The surface we are looking at is largely helical, with lysines on one side, acidic side chains on the other, and hydrophobic patches among them. It belongs to a DUF327 domain-containing protein from Bacillaceae, and an antibody Fv covers it.

Here is the target: MKINQDIRIAADKQNIRHQEAPSSAGSFRNAVLKESGQMKVSQLNQMIAELEAAGSRLSRSRNFQDLAKVKGLVKKIVQEAVDYGMQLKESKSWDYQGNSRSHKLIEQIDDKLIVLTEDLVKKEKTAIDILGTVGEIKGMLVNLYI

And here is the starting antibody: VH: QVQLQESGPGLVAPSQSLSITCTVSGFSLTDFSMNWVRQPPGKGLEWLGMIKSKGKKYYNSALKSRLSISKDNSKSQVFLKMNSLHTDDTARYYCARYIILGLDYWGQGTTLTVSS VL: DIVLTQSPASLSASVGETVTITCRASGNLVGDLAWYQQKQGKSPQLLVYSAEDLMDGVPSRFSGSGSGTQYSLKINSLQPEDFGSYYCQHHHLYPWTFGGGTKLEIK

Folding the sequences together gives this model.
Amino acid sequence: MKINQDIRIAADKQNIRHQEAPSSAGSFRNAVLKESGQMKVSQLNQMIAELEAAGSRLSRSRNFQDLAKVKGLVKKIVQEAVDYGMQLKESKSWDYQGNSRSHKLIEQIDDKLIVLTEDLVKKEKTAIDILGTVGEIKGMLVNLYI
Amino acid sequence: QVQLQESGPGLVAPSQSLSITCTVSGFSLTDFSMNWVRQPPGKGLEWLGMIKSKGKKYYNSALKSRLSISKDNSKSQVFLKMNSLHTDDTARYYCARYIILGLDYWGQGTTLTVSS
Amino acid sequence: DIVLTQSPASLSASVGETVTITCRASGNLVGDLAWYQQKQGKSPQLLVYSAEDLMDGVPSRFSGSGSGTQYSLKINSLQPEDFGSYYCQHHHLYPWTFGGGTKLEIK
Repeated sequence: MKINQDIRIAADKQNIRHQEAPSSAGSFRNAVLKESGQMKVSQLNQMIAELEAAGSRLSRSRNFQDLAKVKGLVKKIVQEAVDYGMQLKESKSWDYQGNSRSHKLIEQIDDKLIVLTEDLVKKEKTAIDILGTVGEIKGMLVNLYI
Repeated sequence: QVQLQESGPGLVAPSQSLSITCTVSGFSLTDFSMNWVRQPPGKGLEWLGMIKSKGKKYYNSALKSRLSISKDNSKSQVFLKMNSLHTDDTARYYCARYIILGLDYWGQGTTLTVSS
Repeated sequence: DIVLTQSPASLSASVGETVTITCRASGNLVGDLAWYQQKQGKSPQLLVYSAEDLMDGVPSRFSGSGSGTQYSLKINSLQPEDFGSYYCQHHHLYPWTFGGGTKLEIK
């Protein structure tokens, strides 16, 4: 999710992909974009694995440092998934009406982060409950980019 | 092309009520949370409250008894109502959009002056 | 309610200097801290999310840091466009609050 849309619009539409394919035919440019997209998905999958590890650690430690790590990873994954979606839809803004499902999913993820925080504060939830909440968040995150 | 625009009465007498409208375009209120923030002249920002995409509301604790936030998704409008105005309520009132990272888009704000 | 205490309230600095603004919270924010810049007469703009991650388009001379109850915003090699007011804000648990702000003025 690119929050400073005005900056990107002023900088010629939406994004950080300032590298251009060589001046040759569009098929070469398309091959470069496809390879970049595969690298982005691989990066996202690696970040999901990091989230799984951080979630497992949080379920055992139940401390705020590990919670902050989980929350930070979730937000970075959201940002990277938004960047990937914008790369795929170069002609569309992420804020466009057609992305409603992704926007709703992001808000649900944010709500689950609040639940996760409350679960730690209340100290009534088990390690299994905390892992379950992280698992739900993971599932929602994967749905943003696959 | 995300835009937020606040509109309000400008000048209101003490003890009366305020109604400010935020009109949005470029996104749907069914997908985002909307916030109200105010800034008295020469002072800092004060969070007033929010309405989530599904309609749940949260308010500044000190102002909760006087505030009401609502929206009309079909008109792309969010409403702030505040009762029992005091001169201390004189401020610039902003609406701002929230999605997980922070308040990413802000309107230009509308000034309310509470004066006899 | 979580109270955010910013310091200093105001600061004068020259172009090229490095400045640090601090934000202290009355409770653990668990990384849910954002920084906003507000130039004179303009609406606030989100600079930093998750305490340390820059929004797109924000120059790398800005850096956020901190955890728990202690956070800071550092601006290296100040530029003329960096002068204005800076606010921290938490979106941890409801209600949300802003810090009192820091006004950064050219010396």

Every structure here is a model, and whether a substitution helps, hurts or preserves binding is computed, not measured. Numbering is sequential along each chain. Antibody residues are marked HC or LC, for heavy or light chain, and unmarked residues are the target's.

## Trial 1

We begin in CDR-H3, where HC Ile99 rests against Ile106. Compared with the starting design, HC I99F is predicted to reduce affinity. Phenylalanine keeps that contact and reaches Lys2, but the antibody shifts, perhaps to accommodate the ring.

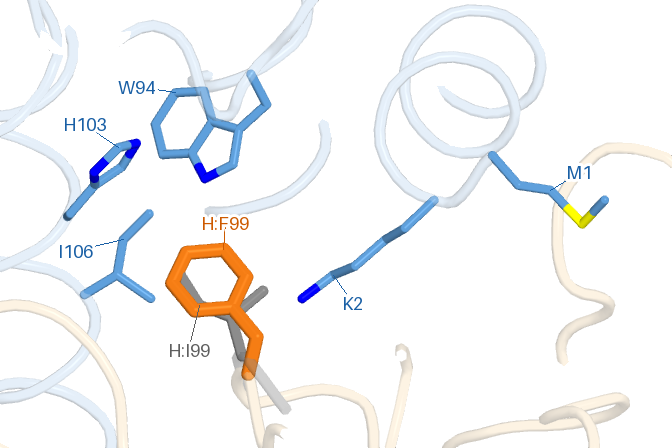
HC I99F near Lys2, His103 and Ile106, with the old side chain gray, the new orange and the target blue. Here and below, any dashes link polar atoms that lie close in one sampled model; the text counts only contacts that most of the models share.

## Trial 2

HC Ile100 lies against Lys75, Val78, Ile106 and Asp110, HC Tyr105 hydrogen-bonds to Gln5's backbone, and LC Asp56 sits near the like-charged Asp83. Following HC I100H/Y105D with LC D56L, the modelled complex is less stable. None of the replacements makes firm contact. Polar histidine probably suits the greasy patch poorly, though any of the three could contribute.

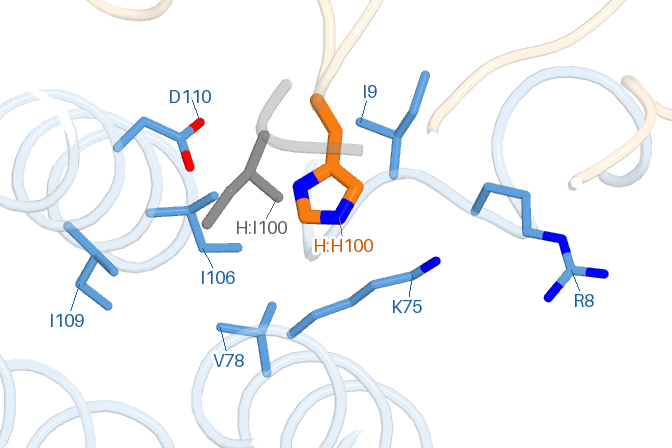
HC I100H beside Lys75, Val78, Ile106 and Asp110.

## Trial 3

In CDR-L1, LC Val30 meets Phe64, Leu67 and Ala68, while the framework's LC Tyr49 grazes Gln79. If we introduce LC V30Y/Y49T, we see looser predicted binding. Both keep their partners, so the contacts offer little explanation, although the shifted pose may reflect tyrosine's bulk.

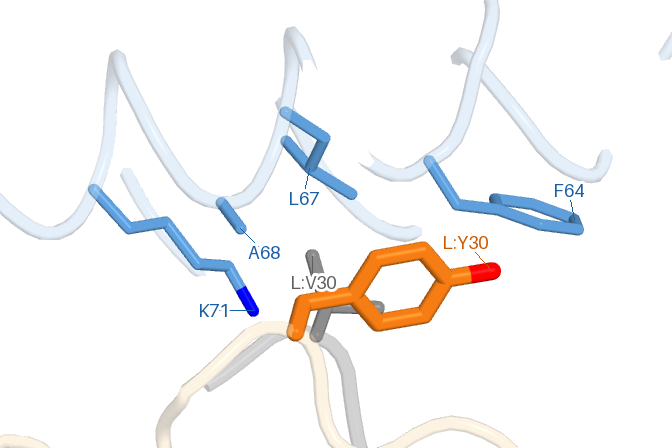
LC V30Y beside Phe64, Leu67 and Ala68.

## Trial 4

HC Ser33, in CDR-H1, hydrogen-bonds to Glu107. Put simply, HC S33E is expected to leave the antibody sticking much as before, and we keep serine. The glutamate lands near Glu107, Asp110 and Asp111, where we would anticipate repulsion. The contacts do not explain this tolerance.

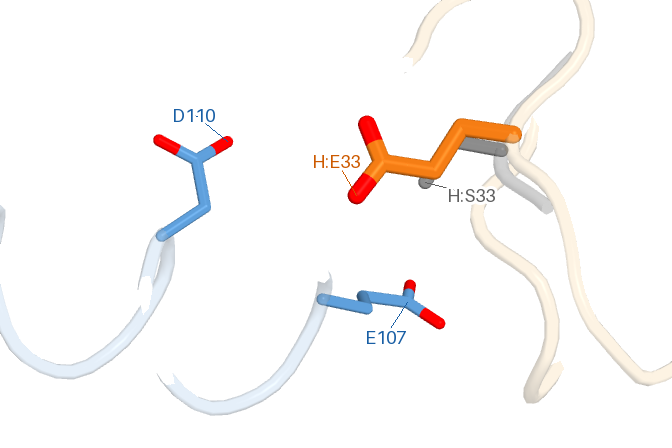
HC S33E near Glu107 and Asp110.

## Trial 5

Back to LC Tyr49 and its light touch on Gln79. The antibody bearing LC Y49P performs like the starting design in the prediction, and is not adopted. Proline makes no lasting contact, suggesting that tyrosine contributes little in this setting.

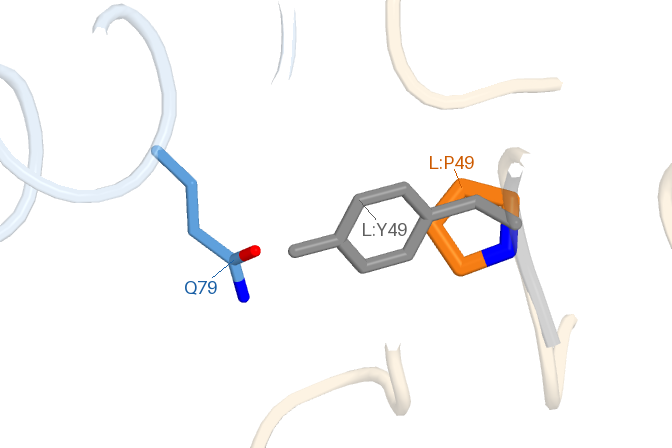
LC Y49P near Gln79.

## Trial 6

In CDR-L3, LC His92 leans on Thr117. LC H92F is predicted to enhance affinity, and this becomes the best design so far. Phenylalanine keeps Thr117 and adds Val121, so a nonpolar ring probably covers this stretch of helix better. The pose also adjusts, and HC Lys52 gains a salt bridge to Asp110.

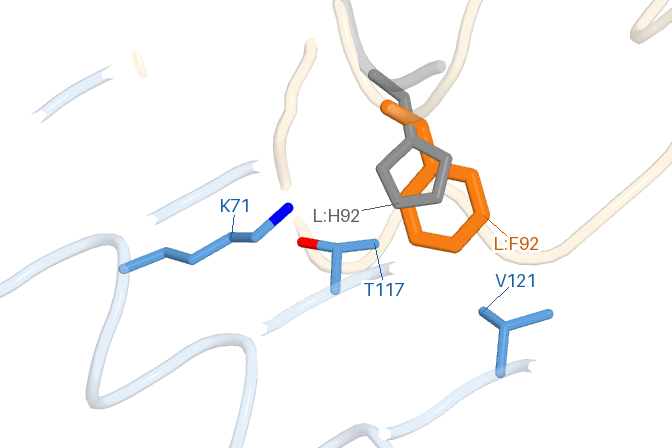
LC H92F beside Thr117 and Val121.

## Trial 7

HC Lys52, in CDR-H2, now pairs with Glu107, Asp110 and Asp111, while LC Asp53, in CDR-L2, only brushes Lys76. Following HC K52R with LC D53Y, the computed complex is more stable, and we carry both forward. Arginine keeps those salt bridges, the new tyrosine covers Gly72 and Lys76, and LC Tyr49 settles against Lys75 and Gln79. Either arginine's broader charged group or the added packing could be responsible.

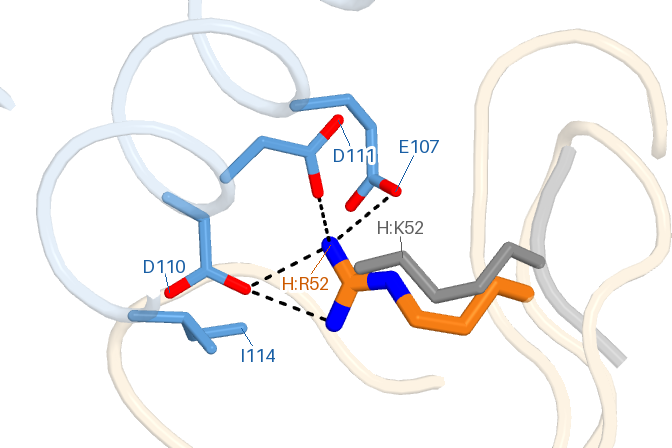
HC K52R facing Glu107, Asp110 and Asp111.

## Trial 8

HC Ile100 by now touches Ile109 as well as its original partners. If we introduce HC I100V, predicted binding holds steady, and isoleucine stays. Valine gives up Ile109 but keeps the others, with a backbone hydrogen bond to Lys75. A slightly smaller branched hydrophobe apparently suffices.

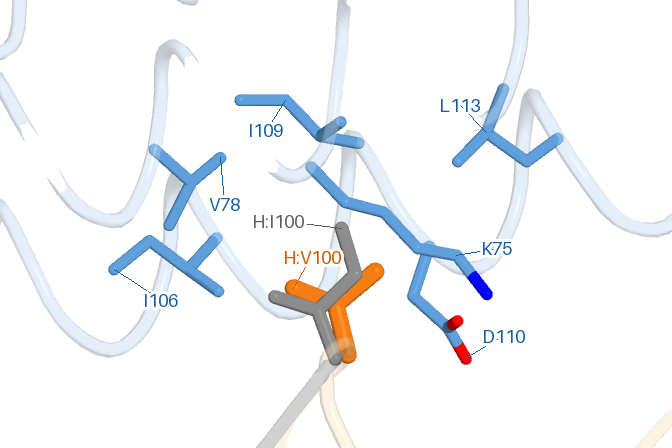
HC I100V among Lys75, Val78, Ile106 and Ile109.

## Trial 9

We take the same HC Ile100, together with LC Asp56, which now hydrogen-bonds to Gln79. HC I100Y with LC D56G should, by the model, make the antibody stick less tightly. Tyrosine bonds to Gln79 but loses Lys75, Ile109 and Asp110, and glycine makes no contact. As with histidine, a ring may fit poorly here, although neither is tested alone.

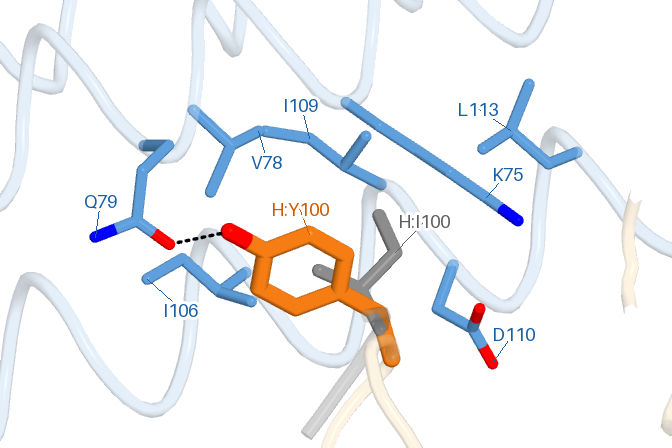
HC I100Y near Val78, Gln79 and Ile106.

## Trial 10

HC Thr30 skims Lys104, and HC Arg52 engages the acidic cluster. The antibody bearing HC T30I/R52L is predicted to fall far short of the best design so far. Neither replacement holds the target, the pose moves, and HC Asp31 loses its bonds to Ser100 and Lys104. The lost charge pairing may contribute, alongside that wider disruption.

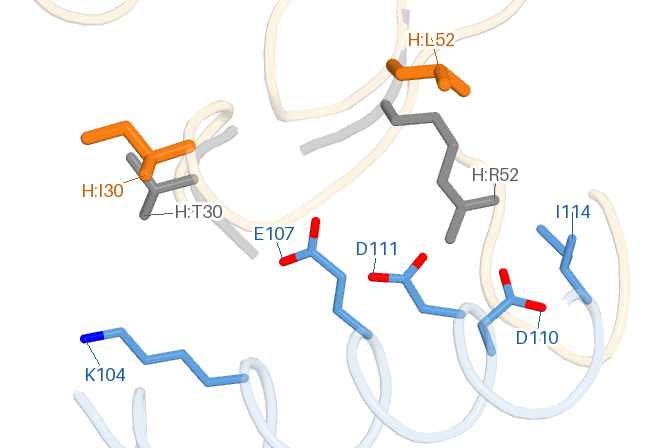
HC T30I/R52L near Lys104, Glu107, Asp110 and Asp111.

## Trial 11

HC Tyr98 hydrogen-bonds to Asp110, and LC Tyr49 lies across Lys75, Lys76 and Gln79. HC Y98S with LC Y49W is predicted to preserve affinity, and we keep neither. Serine loses the bond, while tryptophan retains Lys75 and Gln79. New CDR-L3 contacts with Lys75, Ile114 and Val121 may compensate.

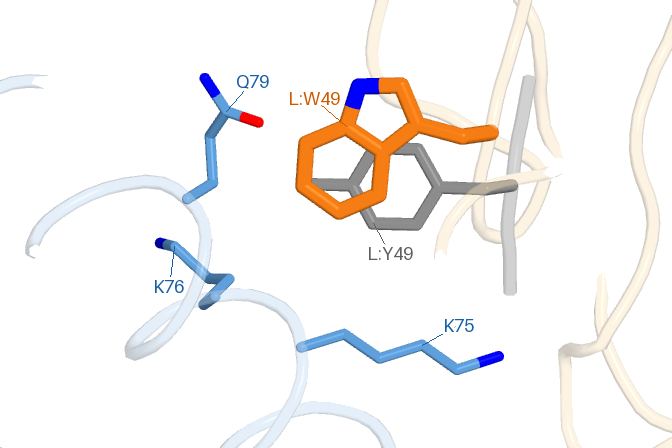
LC Y49W beside Lys75, Lys76 and Gln79.

## Trial 12

HC Phe32 rests on His103, LC Val30 touches Phe64, Leu67, Ala68 and Lys71, and LC Gly31 grazes Ala68. Following HC F32L with LC V30A/G31S, the modelled complex is more stable, so all three go forward. Leucine and serine keep the old contacts, while alanine retains only Leu67 and Ala68. Elsewhere, HC Ile100 reaches Leu113 and LC Phe92 reaches Phe64. Trimming bulk perhaps lets the antibody seat more closely, but we cannot credit any one substitution.

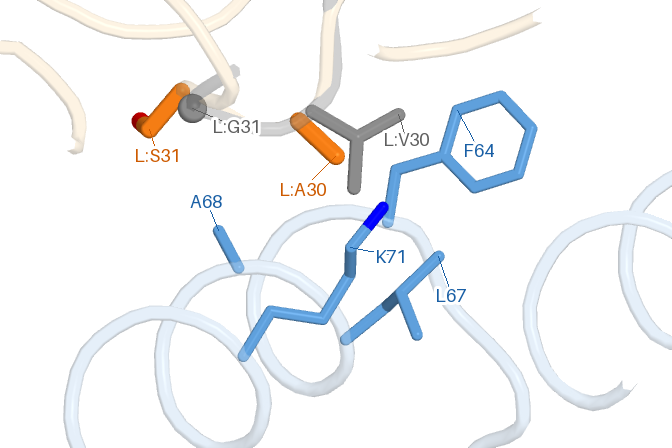
LC V30A/G31S near Phe64, Leu67, Ala68 and Lys71.

## Trial 13

HC Ser53 hydrogen-bonds to Glu107 through both backbone and side chain. With HC S53P, we see steady predicted binding, and serine stays. Proline still touches Glu107 but cannot donate either bond, so those bonds seem dispensable here.

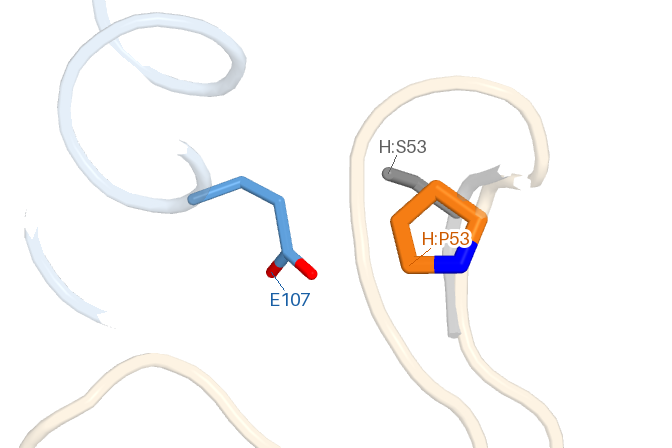
HC S53P beside Glu107.

## Trial 14

HC Arg97 brushes His103, LC Ser50 brushes Gly72 and Lys75, and LC Tyr49 covers Lys75 and Lys76 while bonding to Gln79. Put simply, HC R97Y with LC Y49D/S50A is expected to make the antibody stick far less tightly. The new tyrosine meets Tyr96 and Glu107, aspartate pairs with Lys75, and alanine touches it too. But the pose shifts, and HC Asp31 loses its packing against Ser100 and His103. The new contacts apparently cannot repay the disruption.

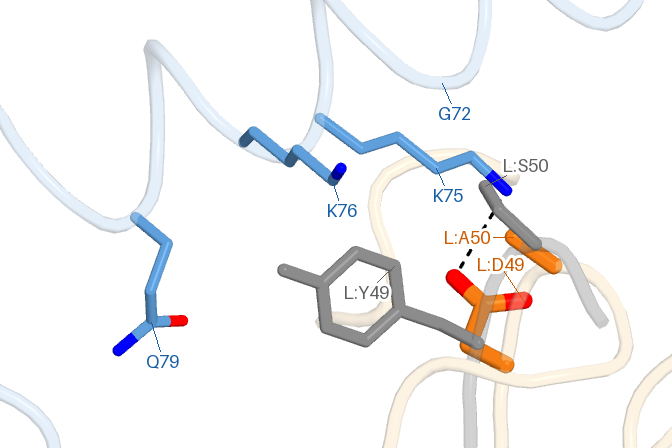
LC Y49D/S50A near Gly72, Lys75, Lys76 and Gln79.

## Trial 15

HC Arg52 holds the acidic cluster, while LC Asp56 bonds to Gln79 close to Asp83. The antibody bearing HC R52S and LC D56S is predicted to match the best design so far, which we retain. The salt bridges vanish, but LC Ser56 hydrogen-bonds to both Gln79 and Asp83. Relieving that repulsion may offset the loss, or the bridges may matter less than they appear to.

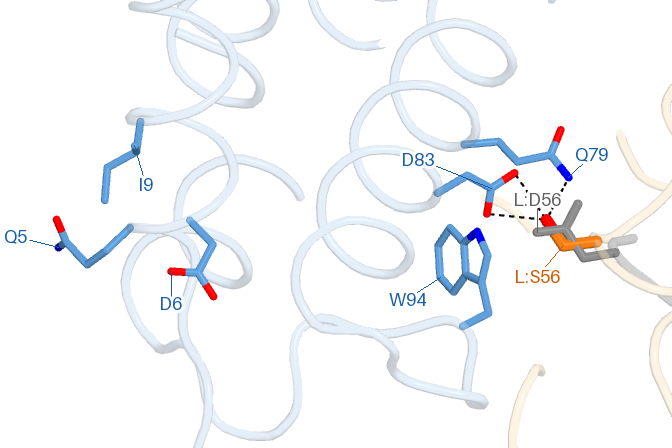
LC D56S beside Gln79 and Asp83.

## Trial 16

We take HC Arg52 and its salt bridges again, with LC Ala30, which touches Leu67 and Ala68. HC R52N with LC A30V is predicted to reduce affinity sharply. Valine regains Phe64, but asparagine has no lasting contact, and HC Ser33 and HC Ser53 lose their bonds to Glu107. Those bonds also disappear with HC R52S, so the shifted pose or the lack of a compensating substitution may be the difference.

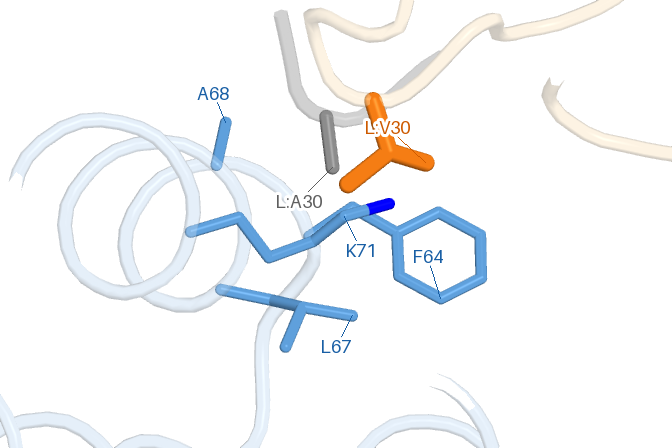
LC A30V beside Phe64, Leu67 and Ala68.

## Trial 17

LC Asn28 touches Phe64, LC Ser31 grazes Ala68, and LC Tyr53 covers Gly72 and Lys76. Following LC N28V/S31H/Y53T, the computed complex is less stable. Valine keeps Phe64 and histidine presses on Ala68, but threonine scarcely reaches Lys76, and LC Tyr49 loses Lys76 and its bond to Gln79. Lost aromatic cover is a plausible cause.

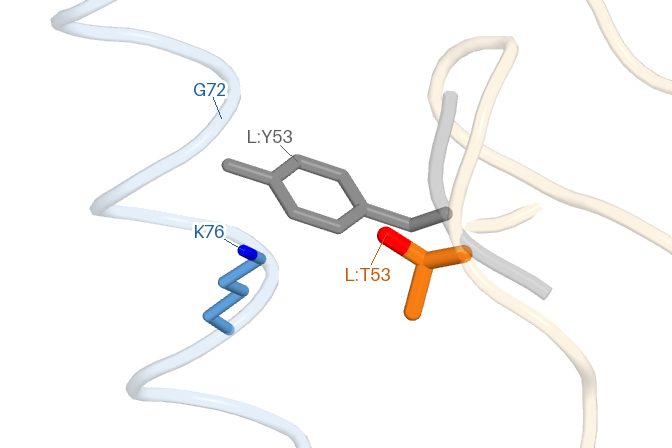
LC Y53T near Gly72 and Lys76.

## What this target wants

The best design overall comes from trial 12, carrying HC F32L/K52R and LC V30A/G31S/D53Y/H92F. It is predicted to bind far better than the start, with a confidently modelled interface.

Here is its sequence: VH: QVQLQESGPGLVAPSQSLSITCTVSGFSLTDLSMNWVRQPPGKGLEWLGMIRSKGKKYYNSALKSRLSISKDNSKSQVFLKMNSLHTDDTARYYCARYIILGLDYWGQGTTLTVSS VL: DIVLTQSPASLSASVGETVTITCRASGNLASDLAWYQQKQGKSPQLLVYSAEYLMDGVPSRFSGSGSGTQYSLKINSLQPEDFGSYYCQHHFLYPWTFGGGTKLEIK

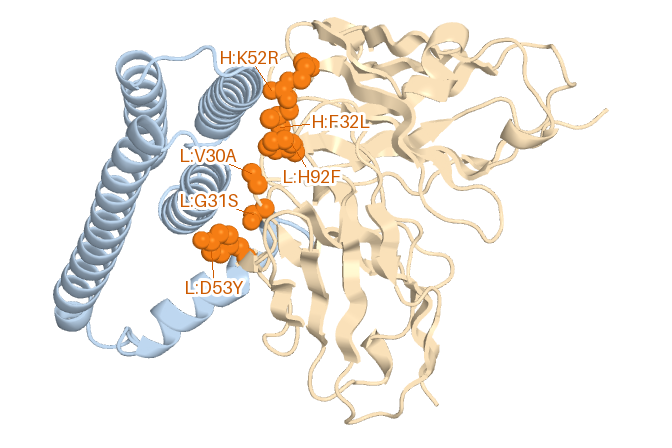
The final complex, with the target pale blue, the antibody pale orange and side chains that differ from the start as orange spheres.

At the centre, the predictions favor branched aliphatic side chains at HC 99 and HC 100, against the patch around Val78 and Ile106. They favor a nonpolar ring at LC 92, over Thr117 and Val121, the one gain traced to a single substitution.

With less certainty, because these substitutions come in groups, they favor arginine at HC 52 facing Glu107, Asp110 and Asp111, tyrosine at LC 53 over Gly72 and Lys76, and a small residue at LC 30 beside Leu67 and Ala68. They argue against rings at HC 99 and HC 100, bulk at LC 30, and removing the charge at HC 52 without a possible offset elsewhere.